# A nanobody against a dinitrogenase cofactor biosynthesis domain

The target, from a dinitrogenase iron-molybdenum cofactor biosynthesis domain-containing protein of Ignavibacteriota: MKIAICSLSECKYSIIANSISETKYILIYDFIENKVIEKITNNFLNSPSSEIFCAQLLISKGISAVVCQNFEDNAKKLFDAANIQVIEDIQNMMV

The starting binder, a 113-residue nanobody: QVQLQESGGGLVQAGGSLRLSCAASGNLLDLLRMGWYRQAPGKEREFVAAIVLDFITGYADSVKGRFTISRDNAKNTVYLQMNSLKPEDTAVYYCASGKGKYWGQGTQVTVSS

Here is the predicted structure of the unmutated complex.
């Protein structure tokens, strides 16, 4: 099971990015093996189209879920259509 | 499709420690985000801590530095280590999956003065 993590560094213990457009790296994490198996540099950092381009790239990677602080509605619609679970609100894990 | 079973609650004196466990079973996708919530008598259920995978954690401000959430992905078990307990921590503690899609039955924690 492959999970995408929006990260500010190449280490899995880094800060989770605020959004896909602000993420420096996307880490592909194998949940069963408990390790990062791929590190993707975001070449569209802070671009207006970054979130959609990154979403389409991640869909092509065969991930089961994606982790970020926030997602735009259009990215969430793409992930939902691809049966990819969105995991958000990491710092605000309340109610 | 998901079953959650808490254990480890009890009576403890202020300043003491307890470790809660939540044994989880079911669809692995529904278990990626796990959390602890608590409800004191006459109050609304409140967030305590959450974990995504086995290393991405978040805490309520009232428990930061005292409580630690962890999990063992191989055993599908989530833990809450509660240190420096206060009377205001007295509540029923619930394990939850997702953002409260599935709930355990709760375990009572009572902290005496």
């Amino acid at each position: 099971m492959k999970i995408a993590i929006c990260s500010l560094s190449e280490c899995k213990y880094s800060i989770i990015a605020n959004s896909i457009s602000e993420t420096k790296y996307i880490l592909i994490y194998d949940f069963i093996e408990n390790k990062v198996i791929e590190k993707i540099t975001n070449n569209f950092l802070n671009s207006p189209s970054s979130e959609i381009f990154c979403a389409q790239l991640l869909i092509s990677k065969g991930i089961s879920a994606v982790v970020c602080q926030n997602f735009e509605d259009n990215a969430k619609k793409l992930f939902d259509a691809a049966n990819i679970q969105v995991i958000e609100d990491i710092q605000n894990m309340m109610v | 499709q998901v079953q959650l079973q808490e254990s480890g609650g009890g009576l403890v004196q202020a300043g003491g420690s307890l470790r809660l466990s939540c044994a989880a079973s079911g669809n692995l996708l529904d278990l990626l985000r796990m959390g602890w919530y608590r409800q004191a008598p006459g109050k609304e259920r409140e967030f305590v801590a959450a974990i995504v995978l086995d290393f991405i954690t978040g805490y309520a401000d009232s428990v930061k530095g005292r409580f630690t959430i962890s999990r063992d992905n191989a055993k599908n078990t989530v833990y809450l280590q509660m240190n420096s307990l206060k009377p205001e921590d007295t509540a029923v503690y619930y394990c939850a999956s997702g953002k409260g899609k599935y709930w355990g039955q709760g375990t009572q924690v009572t902290v005496s003065s």

The site is a largely hydrophobic surface of target strands, including Ile3, Ile5, Tyr29, Val67 and Ile87. Around it, target loops contribute Met1, Lys12, Tyr13, Phe31 and a tail ending in Met93, Met94 and Val95. Numbering is sequential along each chain and follows no antibody scheme.

All structures and outcomes here are computed, not measured. Each step changes the best design so far, the incumbent, and is compared with it.

## CDR3 and CDR1 at the edges

Once K99R is introduced, the predicted interaction is essentially unaltered. Binder Lys99 forms a salt bridge with target Asp89, whereas arginine hydrogen-bonds to the backbone of target Glu88 and leans on Val95. With neighboring contacts also shifting, this looks like an even trade, and the starting design stays.

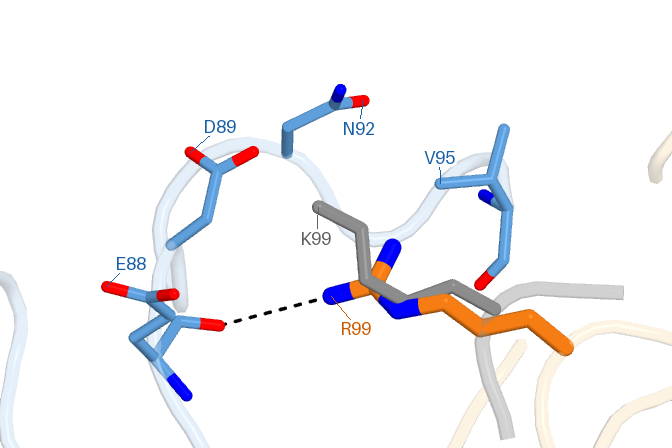
K99R beside target Glu88, Asp89 and Val95, with the old side chain gray, the new one orange and target residues blue. The close-ups each come from a single predicted structure, whose polar contacts are dashed; the text follows the consensus of the predictions, so the two can differ.

L28V/L29A leaves the nanobody about as good a binder in the prediction, and is not kept. Valine still reaches target Met1 and Phe31. Alanine gives up leucine's packing against target Met1 and Ser64 but retains the hydrogen bond to Gln85, which comes from the binder's backbone. Smaller side chains seem tolerable here.

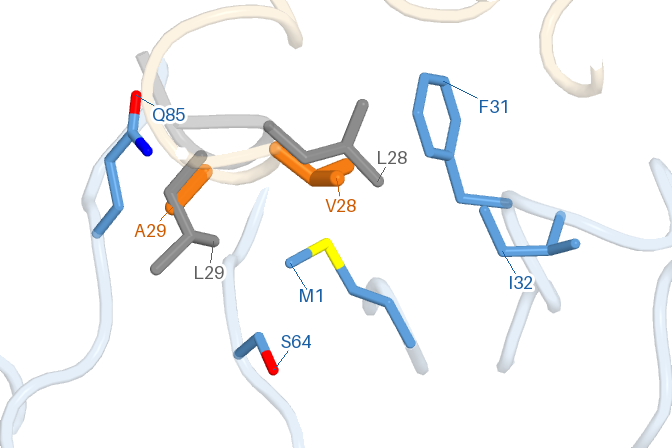
L28V/L29A with target Met1, Phe31, Ser64 and Gln85.

## CDR2 and CDR1 across the strands and tail

For V52L/G98H, the predicted verdict on binding is favorable, and the pair enters the incumbent. Binder Leu52 keeps valine's contacts with target Val67 and Ile87 and extends to Met93, while binder His98 only grazes target Gln85. The longer aliphatic side chain plausibly fills the space between strands and tail, though neither change is tested alone.

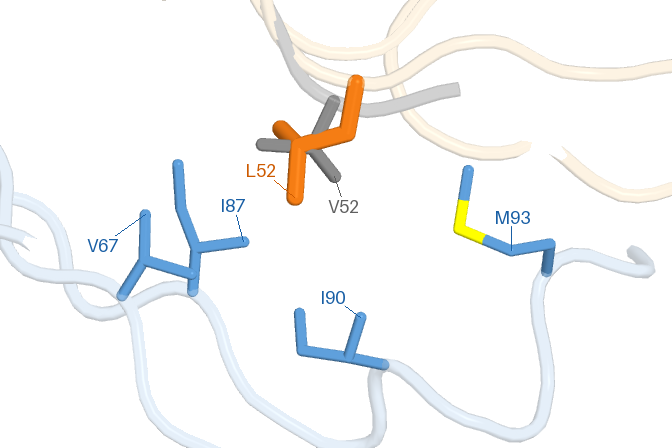
V52L among target Val67, Ile87, Ile90 and Met93.

With R33I in place, the modelled interaction holds about steady, so arginine stays. Its hydrogen bond to the backbone of target Glu88 gives way to hydrophobic contact with Met93. Binder Phe47, Ala50 and Ile56 lose touch with that same methionine, which may cancel any gain.

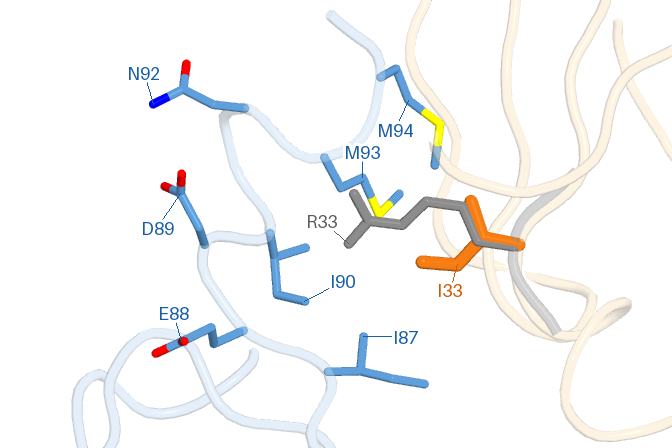
R33I beside target Ile87, Glu88 and Met93.

D54M/I56L leaves predicted binding much the same and is set aside. Binder Asp54 makes a salt bridge to target Lys12 and hydrogen bonds to Tyr29 and Asn34; methionine simply rests against Asn34. Binder Leu56 keeps target Ile16 but loses Met93. The polar network may be worth less than it appears.

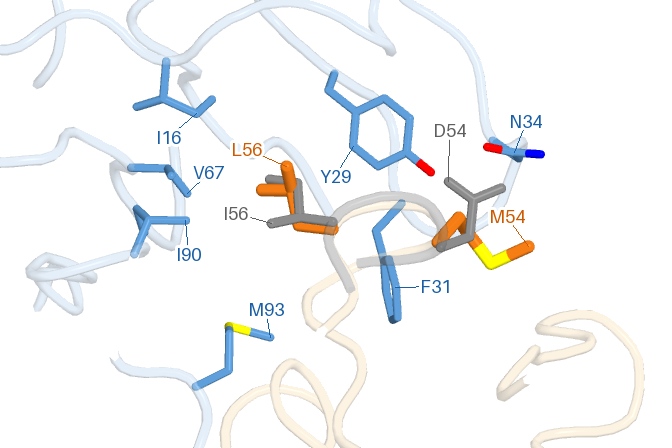
D54M/I56L with target Ile16, Tyr29, Asn34 and Met93.

Looking at L28A/L53M, the computed verdict is unfavorable, and both leucines stay. Alanine still meets target Met1, and methionine covers the same target Ile3, Ile5, Tyr29 and Phe31 as leucine. Binder Leu29, however, loses its backbone hydrogen bond to target Gln85. That loss or methionine's greater flexibility could be responsible.

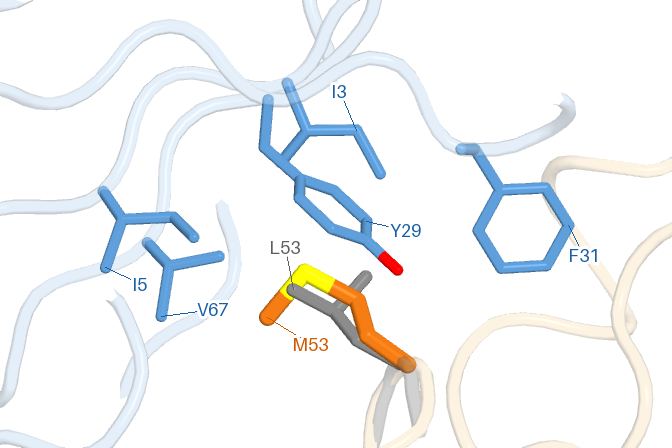
L53M against target Ile3, Ile5, Tyr29 and Phe31.

Once D54A is introduced, the predicted interaction strengthens, giving a new incumbent. Alanine abandons the salt bridge and hydrogen bonds and scarcely reaches target Tyr29 and Asn34, while neighboring binder Phe55 gains contact with target Tyr29. Perhaps the carboxylate's bonds do not repay the cost of shedding its water. The earlier methionine variant gains the same Phe55 contact without benefit, so small size may matter too, although I56L clouds that comparison.

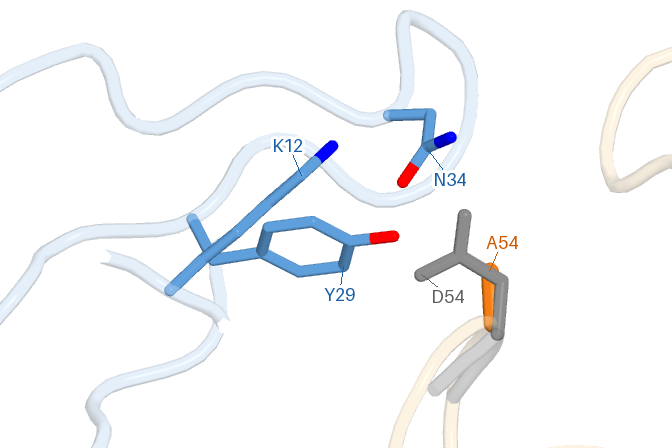
D54A near target Lys12, Tyr29 and Asn34.

L29F/R33G leaves the nanobody a weaker predicted binder and is dropped. Phenylalanine keeps leucine's contacts and adds packing against target Gln85. Glycine forfeits arginine's hydrogen bonds to the backbone of target Glu88 and Val95, and binder Tyr37 loses its bond to target Met94. A looser hold on the tail could explain the result, but so could the bulky ring.

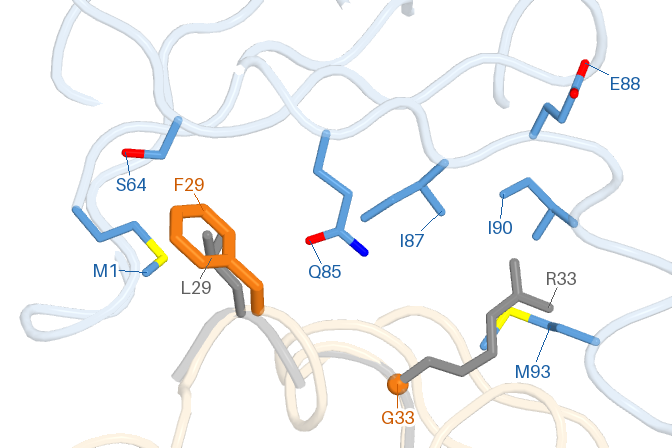
L29F/R33G with target Met1, Ser64, Gln85, Glu88 and Met93.

On A50L/L53F, the modelled verdict is unfavorable, and the incumbent stands. Binder Leu50 meets target Met93 as alanine does, and binder Phe53 adds target Val67 to leucine's contacts. Yet binder Leu32 parts from target Ile87, and binder Arg33 loses its hydrogen bonds to the target backbone. The extra bulk may push CDR1 out of place.

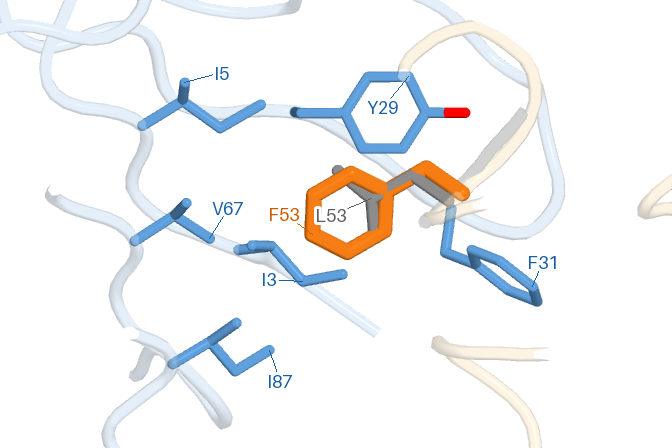
L53F among target Ile3, Ile5, Tyr29, Phe31 and Val67.

Once L52N is made, the predicted interaction weakens drastically, so leucine is retained. In the incumbent it lies against target Ile87; the variant cannot be placed reliably, so its contacts are unknown. Asparagine is close to leucine in size, which suggests the trouble is a polar amide in hydrophobic surroundings.

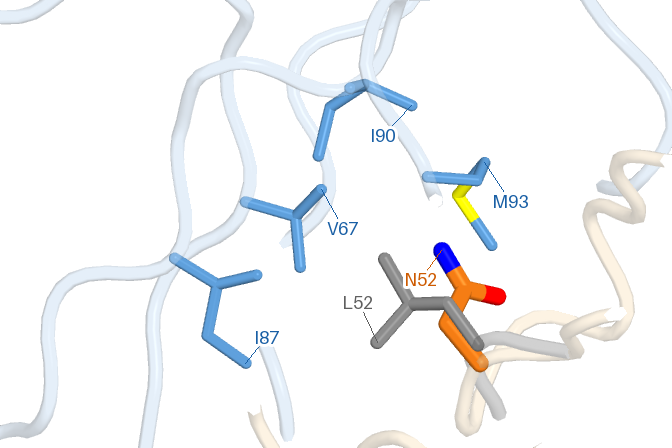
L52N laid onto the earlier design's pose, with target Val67, Ile87, Ile90 and Met93.

L28I leaves an about equally good binder by prediction and is not adopted. Isoleucine keeps target Met1 and adds Phe31, while binder Arg33 loses its hydrogen bond to target Val95. This position seems fairly indifferent to aliphatic shape.

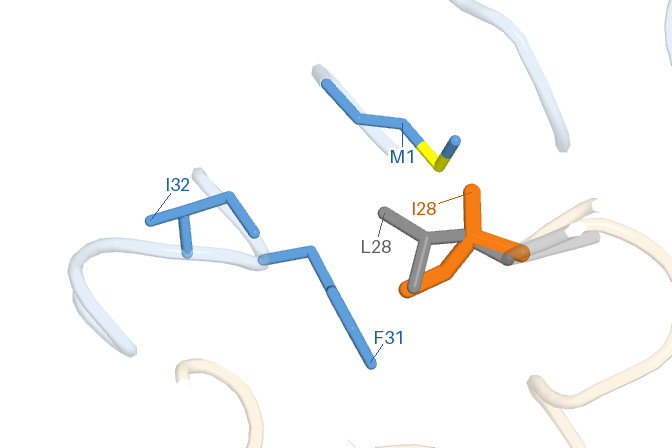
L28I beside target Met1, Phe31 and Ile32.

## Around the target's tail

Looking at R33I/G58R, the predicted verdict is favorable, and both changes are carried forward. Binder Ile33 trades hydrogen bonds to target Glu88 and Val95 for packing against Ile87 and Met93. Where glycine hardly reaches the tail, binder Arg58 hydrogen-bonds to the backbone of target Gln91 and Met93 and lies along Asn92 and Met93. Since R33I alone is neutral in an earlier incumbent, the gain probably comes from Arg58 or from the combination.

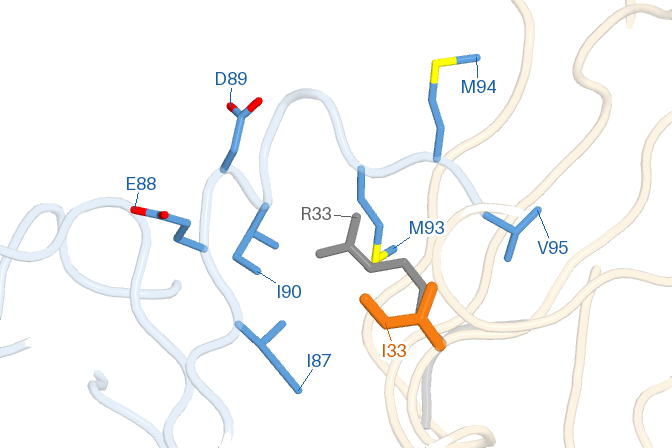
R33I with target Ile87, Glu88, Met93 and Val95.

Once L31M/M34L is introduced, the computed interaction strengthens, and this becomes the incumbent. Binder position 31 has no consistent target contact before or after, and position 34 merely shifts from brushing target Val95 to brushing Met94. Binder Ile33, Tyr37 and Ala50 gain contacts with target Met94 as contacts with Val95 fall away. The tail may be reseated indirectly; the changed residues' own contacts do not explain the gain.

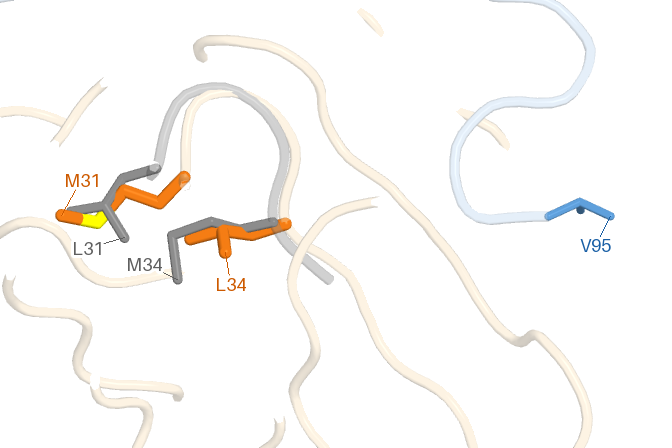
L31M/M34L with target Val95.

## The strand face and its rim

L53I/K99Q leaves the nanobody a far weaker predicted binder and is discarded. Isoleucine keeps target Ile3, Ile5 and Tyr29 but loses Phe31, and glutamine gives up lysine's faint contact with target Met94. With lysine so little engaged, a poor fit of the beta-branched isoleucine is the likelier cause, though it is not isolated.

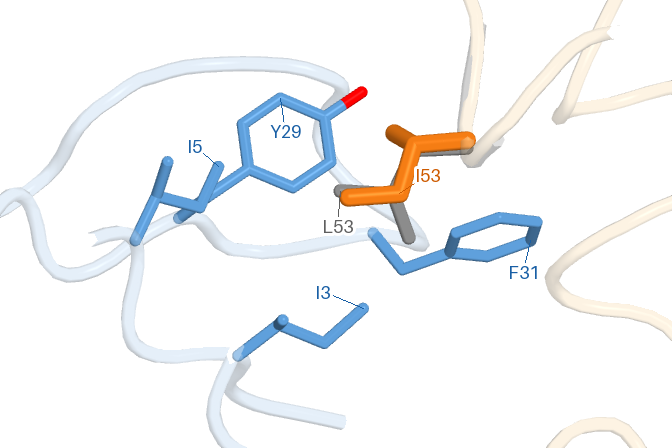
L53I against target Ile3, Ile5, Tyr29 and Phe31.

For I33V/L52F, the modelled verdict is strongly unfavorable, and neither is kept. Valine preserves the contacts with target Met93 and Met94. Phenylalanine keeps target Val67 but exchanges Ile87 and Met93 for Ile90. Meanwhile binder Leu53 loses target Ile3 and Ile5, and binder Phe55 also loses Ile5, as though the ring levers CDR2 off the strands.

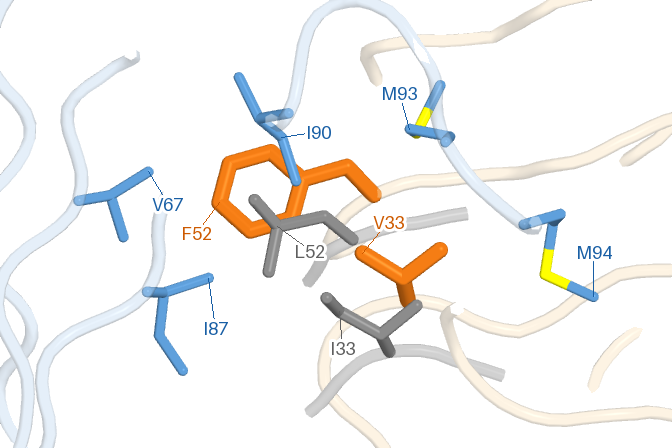
I33V/L52F with target Val67, Ile87, Ile90, Met93 and Met94.

Once L29F is introduced alone, the predicted interaction weakens, and leucine stays. Both residues contact target Met1 and Ser64 and keep the backbone hydrogen bond to Gln85, so the contacts offer no explanation. The result does warn against blaming the earlier L29F/R33G loss entirely on glycine.

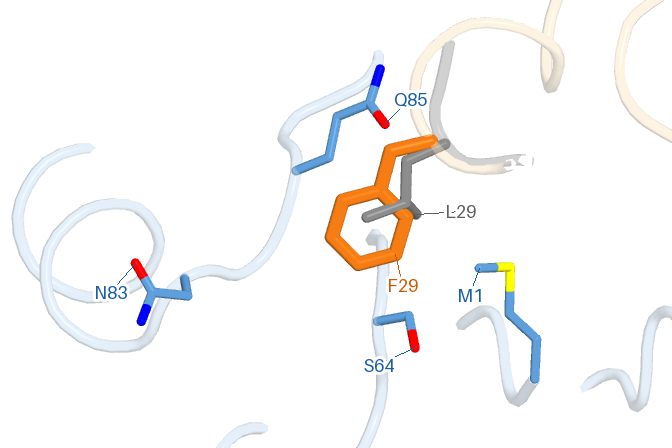
L29F beside target Met1, Ser64 and Gln85.

## The whole interface

The best design carries L31M/R33I/M34L/V52L/D54A/G58R/G98H. It is predicted to bind far better than the start, with a confidently modelled interface.

Its sequence: QVQLQESGGGLVQAGGSLRLSCAASGNLLDMLILGWYRQAPGKEREFVAAILLAFITRYADSVKGRFTISRDNAKNTVYLQMNSLKPEDTAVYYCASHKGKYWGQGTQVTVSS

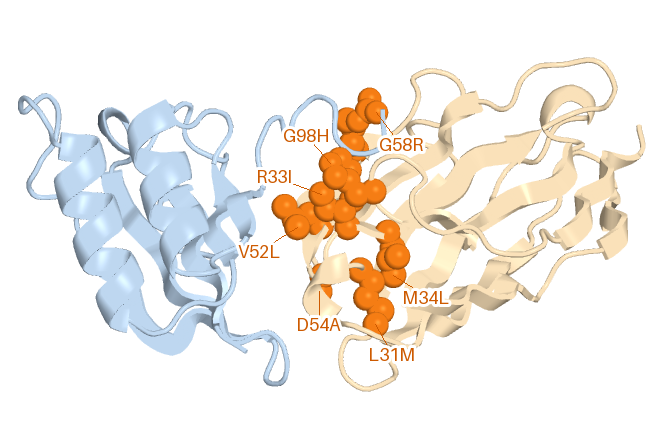
The final complex, with the target pale blue, the binder pale orange and side chains that differ from the start as orange spheres.

The predictions favor a closely fitted hydrophobic center: binder Leu52 on target Val67, Ile87 and Met93, and binder Leu53 on target Ile3, Ile5, Tyr29 and Phe31. Binder Leu32, Phe55 and Ile56 extend that surface, and at position 54 alanine is preferred to aspartate, despite the lost salt bridge.

At the tail, they favor surrounding target Met93 and Met94 with binder Ile33, Phe47 and Ala50, while binder Tyr37, Arg58 and His98 hydrogen-bond to the target backbone. The benefits of binder Arg58, His98, Met31 and Leu34 are seen only in paired changes. At the edges, small or medium aliphatic residues suit binder positions 28 and 29, and lysine and arginine fare alike at 99.

The predictions argue against a polar residue at binder position 52 and an aromatic ring at 29. Less certainly, because the changes come in pairs, they also discourage a ring at 52 and replacing Leu53 with methionine, isoleucine or phenylalanine. On this surface, shape appears to matter as much as hydrophobicity.